Q: The target is the DUF5071 domain-containing protein from Leminorella grimontii.

Target sequence: METEWYSERNQRELNLIYPNIADNMKMLPELDKSTIQDVIAFLLALFESSHVENICYARRQLWQISPSWLEAHFLPVVETLSCLGLFDYEDDWLYRRLLEAIAHSPALLEQAIVRGEGALNLEVLEAAEDFRRYLPNGTNYFVTFLAQEDLERGK

Starting minibinder sequence: SYREKVEYVVSLLRKYGDNEKFGLNFDEVVEKIKEILKKKGFSEGKTASLISSAILEYEARKR

In silico complex, binder last:
């Protein structure tokens, strides 16, 4: 079975924000601040859906973005959007979707884990503990993400 | 545990996705697994998270 995730609608809507960004997500850090925020808001909104395709699409797109840029800029953008009710660290399923999407950026992943360790929701605490185990040892999860990025490096 | 549930869903992805006897495309496999998890009592949100996590692992293991 072909396992490549495909979403024509997500591609088209993303490209309406900035031409061809859906195929060039690695250039996102070079764009103006309002465009960056609009693209990230679109991707995070896909995490709120119960549609597996949308979750996987958003995760793959976030994986294209430079880990060092994400370490510096991602959480401030997420926090700004969270004032709009998009994200809180008490929804354990949205939290796991975020952690999987940023696992290619270890320093950012640790920052997000620390935020989840302050949560009241015990399932958020479980997720934070699960991902903290991944940080020091590298897991199939983490190794998997790195292997995926290597395969797409030349695009 | 969450990871144990993810491994179960990976097994379902292999069963329905790798077996040409079923003739299912990817979307049909996902819908089949959603039905199975719903019958086991998982919420829609938990089901989506388990399947999306399992897809990530499934794709990695095929490479």
């Amino acid at each position: 079975m072909e396992t490549e995730w495909y979403s024509e609608r997500n591609q088209r809507e993303l490209n309406l924000i900035y031409p061809n960004i859906a195929d060039n997500m690695k250039m996102l850090p070079e764009l103006d601040k309002s465009t960056i925020q609009d693209v990230i808001a679109f991707l995070l909104a896909l995490f709120e859906s119960s549609h597996v395709e949308n979750i996987c699409y958003a995760r793959r797109q976030l994986w294209q973005i430079s880990p060092s840029w994400l370490e510096a800029h991602f959480l401030p953008v997420v926090e700004t959007l969270s004032c709009l009710g998009l994200f809180d660290y008490e929804d354990d399923w949205l939290y796991r979707r975020l952690l999987e999407a940023i696992a290619h950026s270890p320093a950012l992943l640790e920052q997000a884990i620390v935020r989840g360790e302050g949560a009241l929701n015990l399932e958020v605490l479980e997720a934070a503990e699960d991902f903290r185990r991944y940080l020091p040892n590298g897991t199939n999860y983490f190794v998997t993400f790195l292997a995926q990025e290597d395969l797409e490096r030349g695009k | 545990s969450y990871r144990e549930k993810v491994e179960y869903v990976v097994s379902l992805l292999r069963k329905y996705g790798d077996n040409e006897k079923f003739g299912l495309n990817f979307d049909e496999v996902v819908e089949k697994i959603k039905e199975i998890l719903k019958k086991k009592g998982f919420s829609e949100g938990k089901t989506a998270s388990l399947i999306s996590s399992a897809i990530l692992e499934y794709e990695a293991r095929k490479r």

A: All structures and outcomes here are computed predictions, not measurements.

Q: The first trial is Y2E. Does predicted binding go up, go down, or stay flat?

A: Down, by a lot. Y2, in the binder's first helix, rests against target R96, and with glutamate there the binder cannot be placed reliably. An acid might seem a good partner for arginine, but the broad aromatic ring probably supplies packing that glutamate cannot. The starting design remains the incumbent.

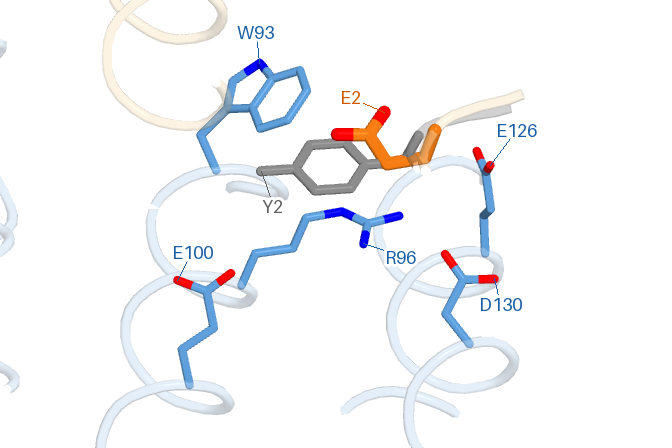
Y2E, overlaid on the earlier pose, with the old side chain in gray, the new in orange, and target residues including W93, R96 and E126 in blue. Each close-up shows one of several predicted models, with close polar atoms joined by dashes; some don't hold up in repeat predictions, and the text doesn't count them.

Q: Would S52K with E57P be expected to bind any differently from the incumbent?

A: Yes, far more weakly, so both are dropped. In helix 3, binder S52 sits against target I55 and shares a backbone hydrogen bond with target R59, while binder E57 only grazes the target. The variant has no dependable pose. Lysine may be too long, or proline may disrupt the helix; this trial cannot separate them.

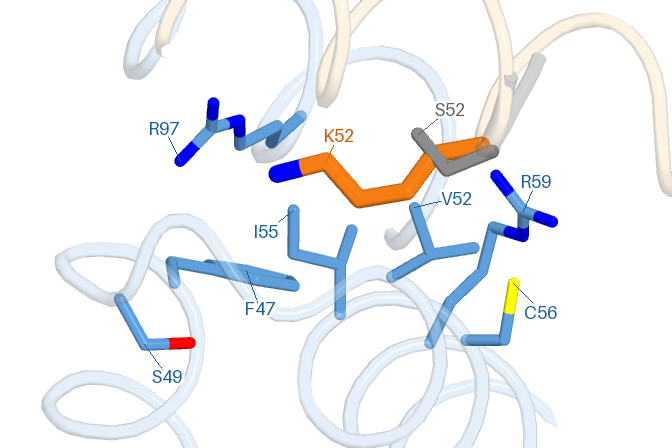
S52K, overlaid on the earlier pose, with target V52, I55, C56 and R59.

Q: Quick check on L56Q: gain, loss, or wash?

A: A large predicted loss, and the incumbent stays. L56, on binder helix 3, lies against target R59, whereas the glutamine variant finds no convincing position. Arginine has a hydrocarbon stem beneath its charged tip, so this spot may prefer a nonpolar partner to an amide.

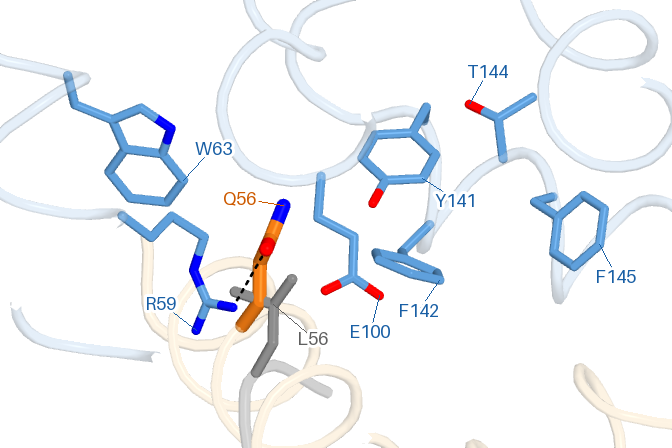
L56Q with target R59, W63, E100 and F142.

Q: What happens to affinity when K46R and A48L are introduced?

A: Predicted affinity falls steeply, and neither is kept. These helix 3 residues originally touch target W93 and S50, respectively, and the variant's placement is uncertain. Arginine preserves the charge, but both mutations add bulk, so crowding at either site is plausible.

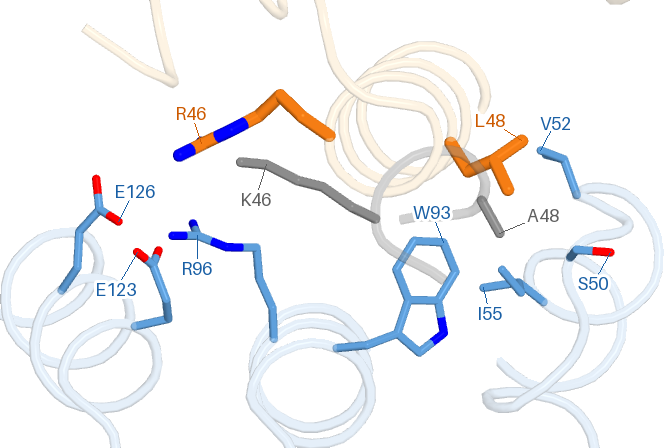
K46R and A48L with target S50, V52, W93 and R96.

Q: Is A48M with R63P worth synthesizing for tighter binding?

A: No, it is predicted to bind far worse and is set aside. Binder A48 meets target S50, while the binder's terminal R63 has no lasting partner. No reliable complex emerges. A second setback with a larger residue at 48 suggests limited room, though neither trial changes that position alone.

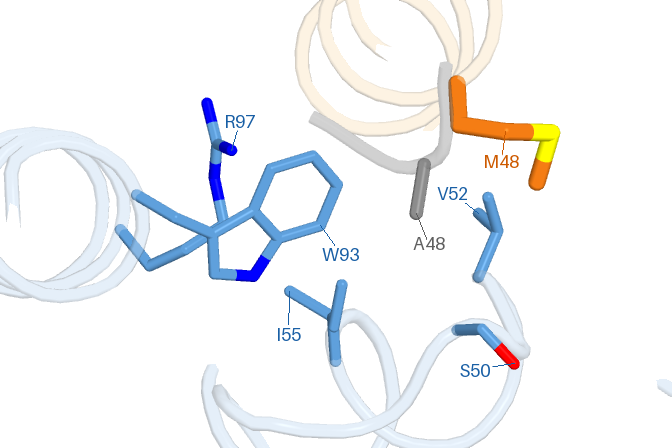
A48M with target S50, V52 and I55.

Q: Up, down, or flat for L56I?

A: Up in the prediction, making it the new incumbent. Leucine leans on target R59; isoleucine keeps that contact and adds target W63, E100, F142 and L146. Elsewhere, binder Y2 gains a backbone hydrogen bond with target E126, and binder I55 meets target W5. Isoleucine is the same size but branches nearer the backbone, a shape that apparently fits this partly aromatic pocket better.

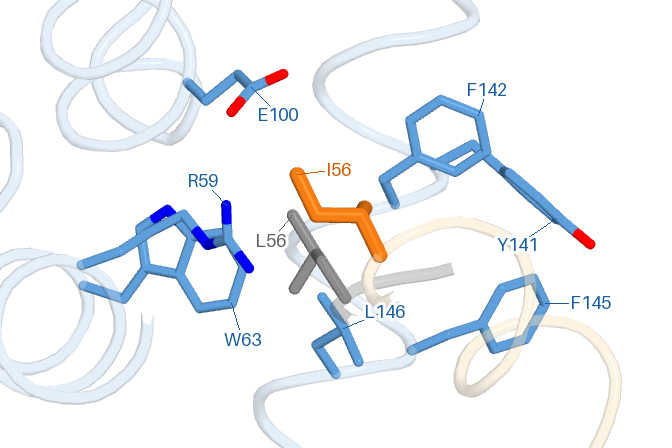
L56I with target R59, W63, E100, F142 and L146.

Q: Would I56T change how the incumbent binds?

A: Yes, modelled binding is much weaker, so isoleucine stays. Threonine hydrogen bonds to target R59 and still touches W63 and F142, but gives up E100 and L146. The bond between binder Y2 and target E126 also goes. Threonine branches like isoleucine, which suggests that nonpolar bulk matters too, and that a hydrogen bond cannot replace it.

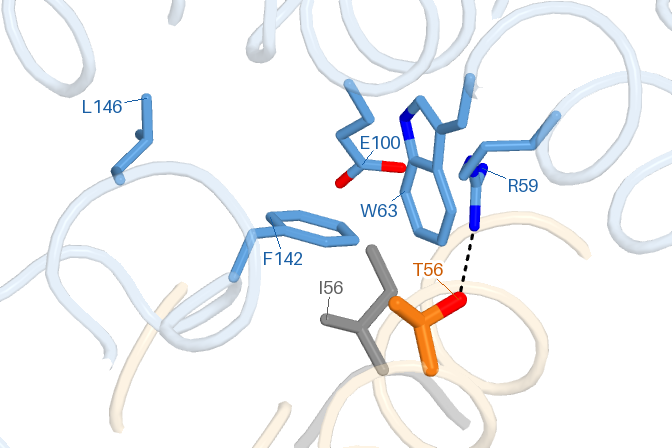
I56T with target R59, W63, E100, F142 and L146.

Q: Is F26R a gain, a loss, or a wash?

A: A predicted wash, so F26 is retained. On binder helix 2, its ring contacts target M1, T3 and W5. Arginine instead makes a hydrogen bond to target T3 and a salt bridge with E4. Binder I56 and E57 pick up target Y141, and binder R63 reaches target Q148, but binder S49 leaves target W93. The exchanges seem to cancel.

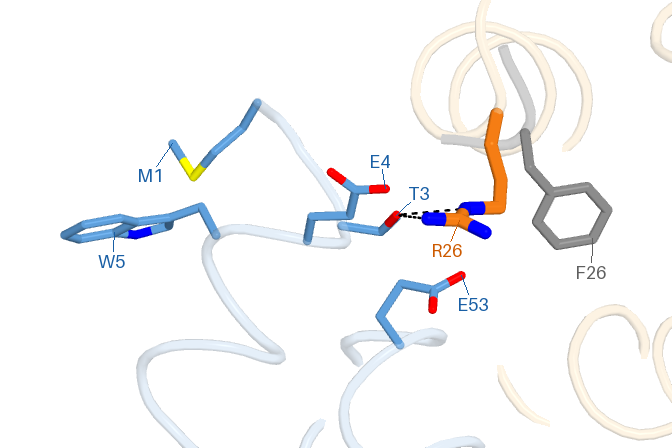
F26R with target M1, T3, E4 and W5.

Q: What happens to affinity with D27K and V30I together?

A: Computed affinity rises, and both helix 2 mutations join L56I in the incumbent. Binder D27 only brushes target W5, and in the starting design lies near the like-charged target E53. Lysine forms a salt bridge with that glutamate. At binder position 30, isoleucine keeps valine's contact with target W5 but loses V52. The charge reversal is an appealing explanation, though neither mutation is tested alone.

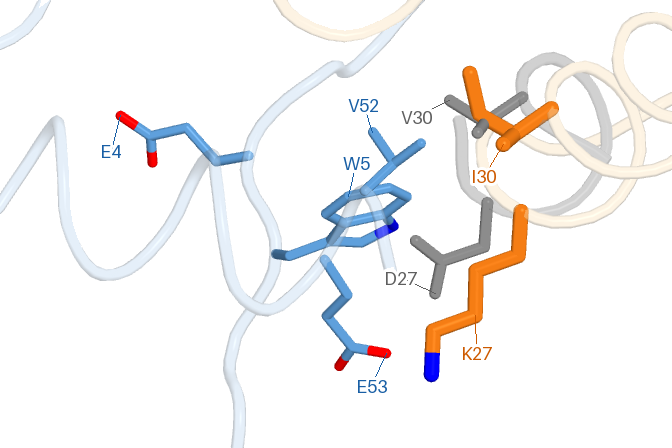
D27K and V30I with target W5, V52 and E53.

Q: If I want tighter binding, is A60P worth making?

A: No, it is expected to bind worse, and alanine stays. Neither residue has a stable contact with the target, yet binder F26, V29 and Y58 all lose target M1. Proline lacks the backbone hydrogen that helices use for bonding, so it may distort the end of helix 3 and disturb packing indirectly.

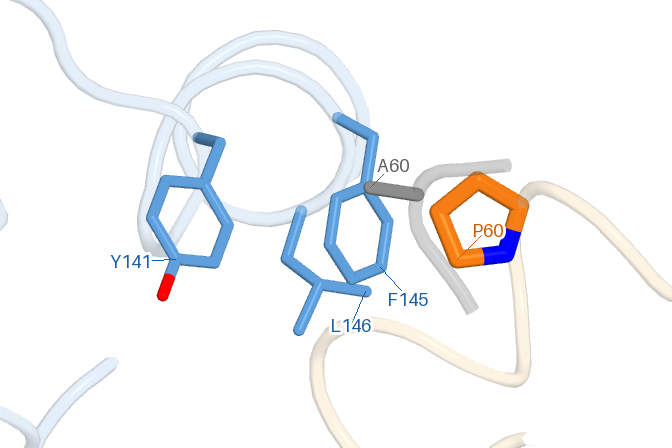
A60P with target Y141, F145 and L146.

Q: Does I30Q send binding up, down, or neither?

A: Down, as modelled, so the incumbent stands. Binder I30 lies against target W5, whereas glutamine merely skims target V52. The binder shifts, its F26 losing target T3 and W5 and its V29 losing target M1. A nonpolar side chain probably helps seat helix 2 on the tryptophan.

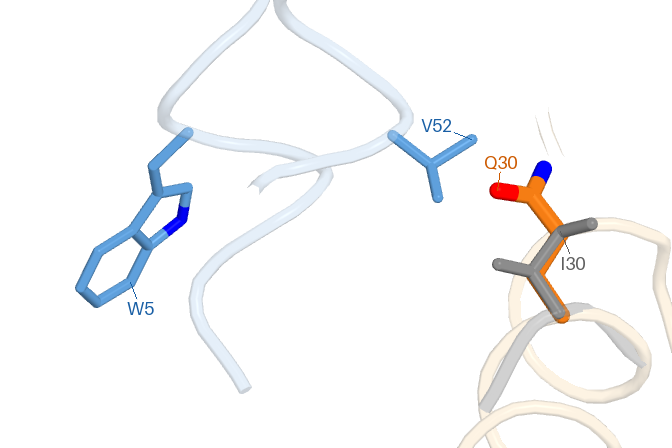
I30Q with target W5 and V52.

Q: Would R63Q make any difference to binding?

A: Essentially none is predicted, and it is not adopted. Neither side chain holds on to the target from the binder's tail. Binder F26 and I30 both lose target W5, so losing those contacts is apparently not always costly.

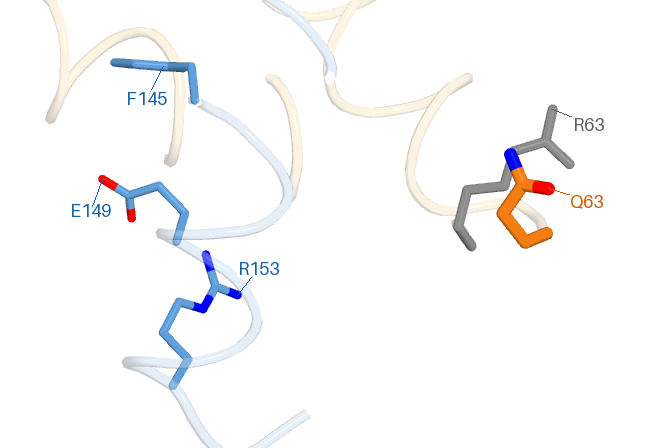
R63Q with target F145, E149 and R153.

Q: And S43I: gain, loss, or wash?

A: A computed wash, leaving the incumbent unchanged. S43, in a binder loop, lightly touches target W93, and isoleucine finds no regular partner. The pose moves: binder Y2 gains a hydrogen bond to target R97, and binder A48 meets target H51 and V52, while helix 2 loses contacts with target M1 and W5. These changes may offset one another.

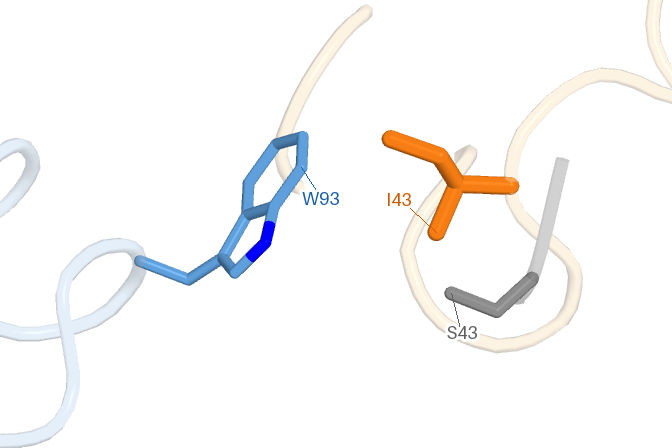
S43I with target W93.

Q: How does affinity respond to G45Y?

A: It is predicted to rise, and Y45 enters the incumbent. Glycine, early in binder helix 3, offers just a backbone hydrogen bond with target R97. Tyrosine preserves it, nestles against target E48, D91, W93 and R97, and hydrogen bonds to D91. Binder A48 and L50 also gain target V52 and W93, respectively. A ring with a polar tip seems well suited to this mix of aromatic and charged residues.

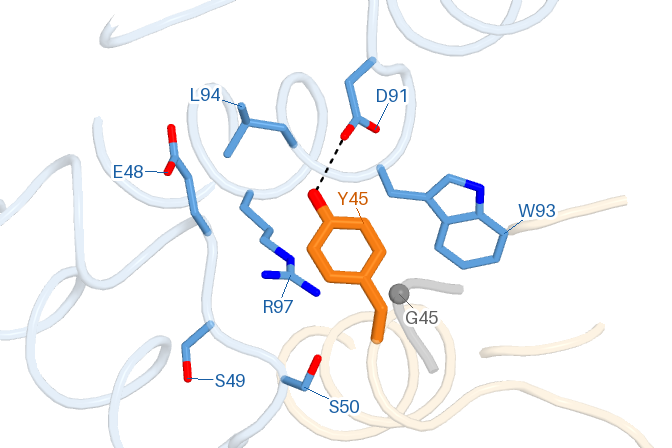
G45Y with target E48, D91, W93 and R97.

Q: Would Y45G with I51V be worth synthesizing?

A: No, predicted binding is far worse, so neither is carried forward. Returning to glycine removes the ring's packing and its bond to target D91, leaving the backbone bond to target R97. Binder position 51 still touches target V52, which binder I30 gains and binder A48 loses. Binder E44 meets target S50. Given the previous trial, losing tyrosine probably explains part of the drop, and the shorter valine may add to it.

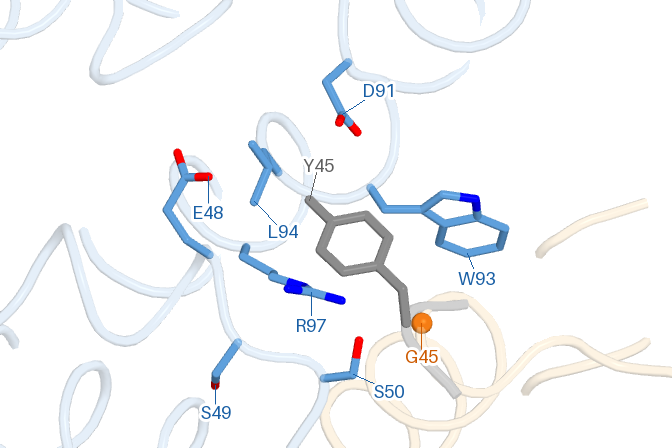
Y45G with target E48, D91, W93 and R97.

Q: Up, down, or flat for E7S with S49Y?

A: Sharply down in the prediction, and the incumbent holds. Binder position 7 has no settled contact either way. Binder S49 touches target W93 and hydrogen bonds to R97. Tyrosine instead bonds to the backbone of target F47 and presses against F47, I55, W93 and R97. The pose shifts, and although binder Y2 and S53 gain bonds to target R97, binder Y45 loses target D91 and W93. The new ring may be displacing Y45, but a role for E7S cannot be excluded.

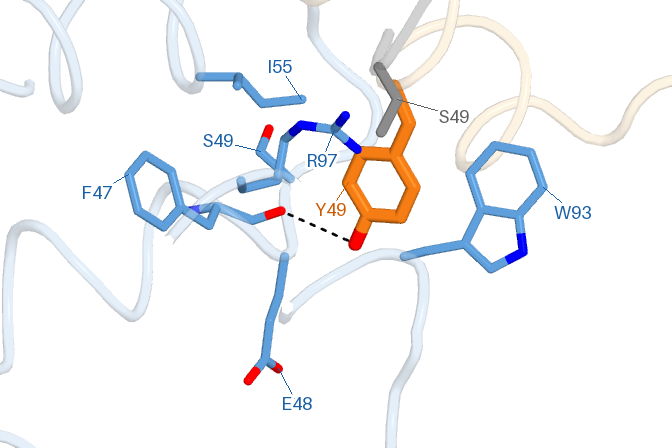
S49Y with target F47, I55, W93 and R97.

Q: Would I56T with R63P bind differently from the incumbent?

A: Yes, more weakly by prediction, so both are discarded. Threonine again hydrogen bonds to target R59 and keeps W63 and F142 while losing E100. Binder position 63 stays unengaged, and binder E57 gains target F142. I56T is the likelier cause, since it is unfavorable alone in an earlier trial.

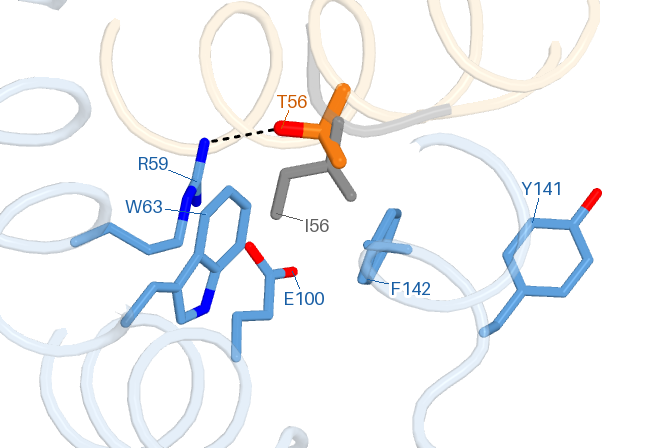
I56T with target R59, W63, E100 and F142.

Q: Which design comes out best overall?

A: The one carrying D27K, V30I, G45Y and L56I. It is predicted to bind far better than the start, with a confidently modelled interface.

Its sequence: SYREKVEYVVSLLRKYGDNEKFGLNFKEVIEKIKEILKKKGFSEYKTASLISSAIIEYEARKR

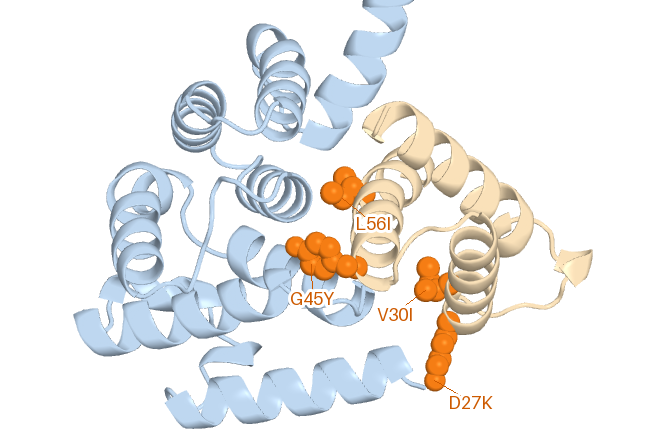
The final complex, with the target pale blue, the binder pale orange, and side chains that differ from the start as orange spheres.

Q: What does this target want from a binder?

A: The predictions favor an interface carried by helix 3, with tyrosine at 45 against target D91, W93 and R97, and isoleucine at 56 among target R59, W63, E100 and F142. Between them, small side chains appear to fit: binder A48 lies against target S50 and V52, while binder S49, S52 and S53 hydrogen bond with target R97, R59 and E100, respectively. Binder K46 and L50 cover target W93, and binder I51 meets target V52.

On helix 1, the predictions favor keeping aromatic Y2 beside target W93 and R96. On helix 2, they favor lysine at 27 together with nonpolar isoleucine at 30, although the final model puts that lysine against target E2, leaving its salt bridge to E53 uncertain.

They disfavor glutamate at binder position 2, polar replacements at 30 or 56, and proline within helix 3. Extra bulk at 48, 49 or 52 also looks risky, though that evidence comes only from paired mutations.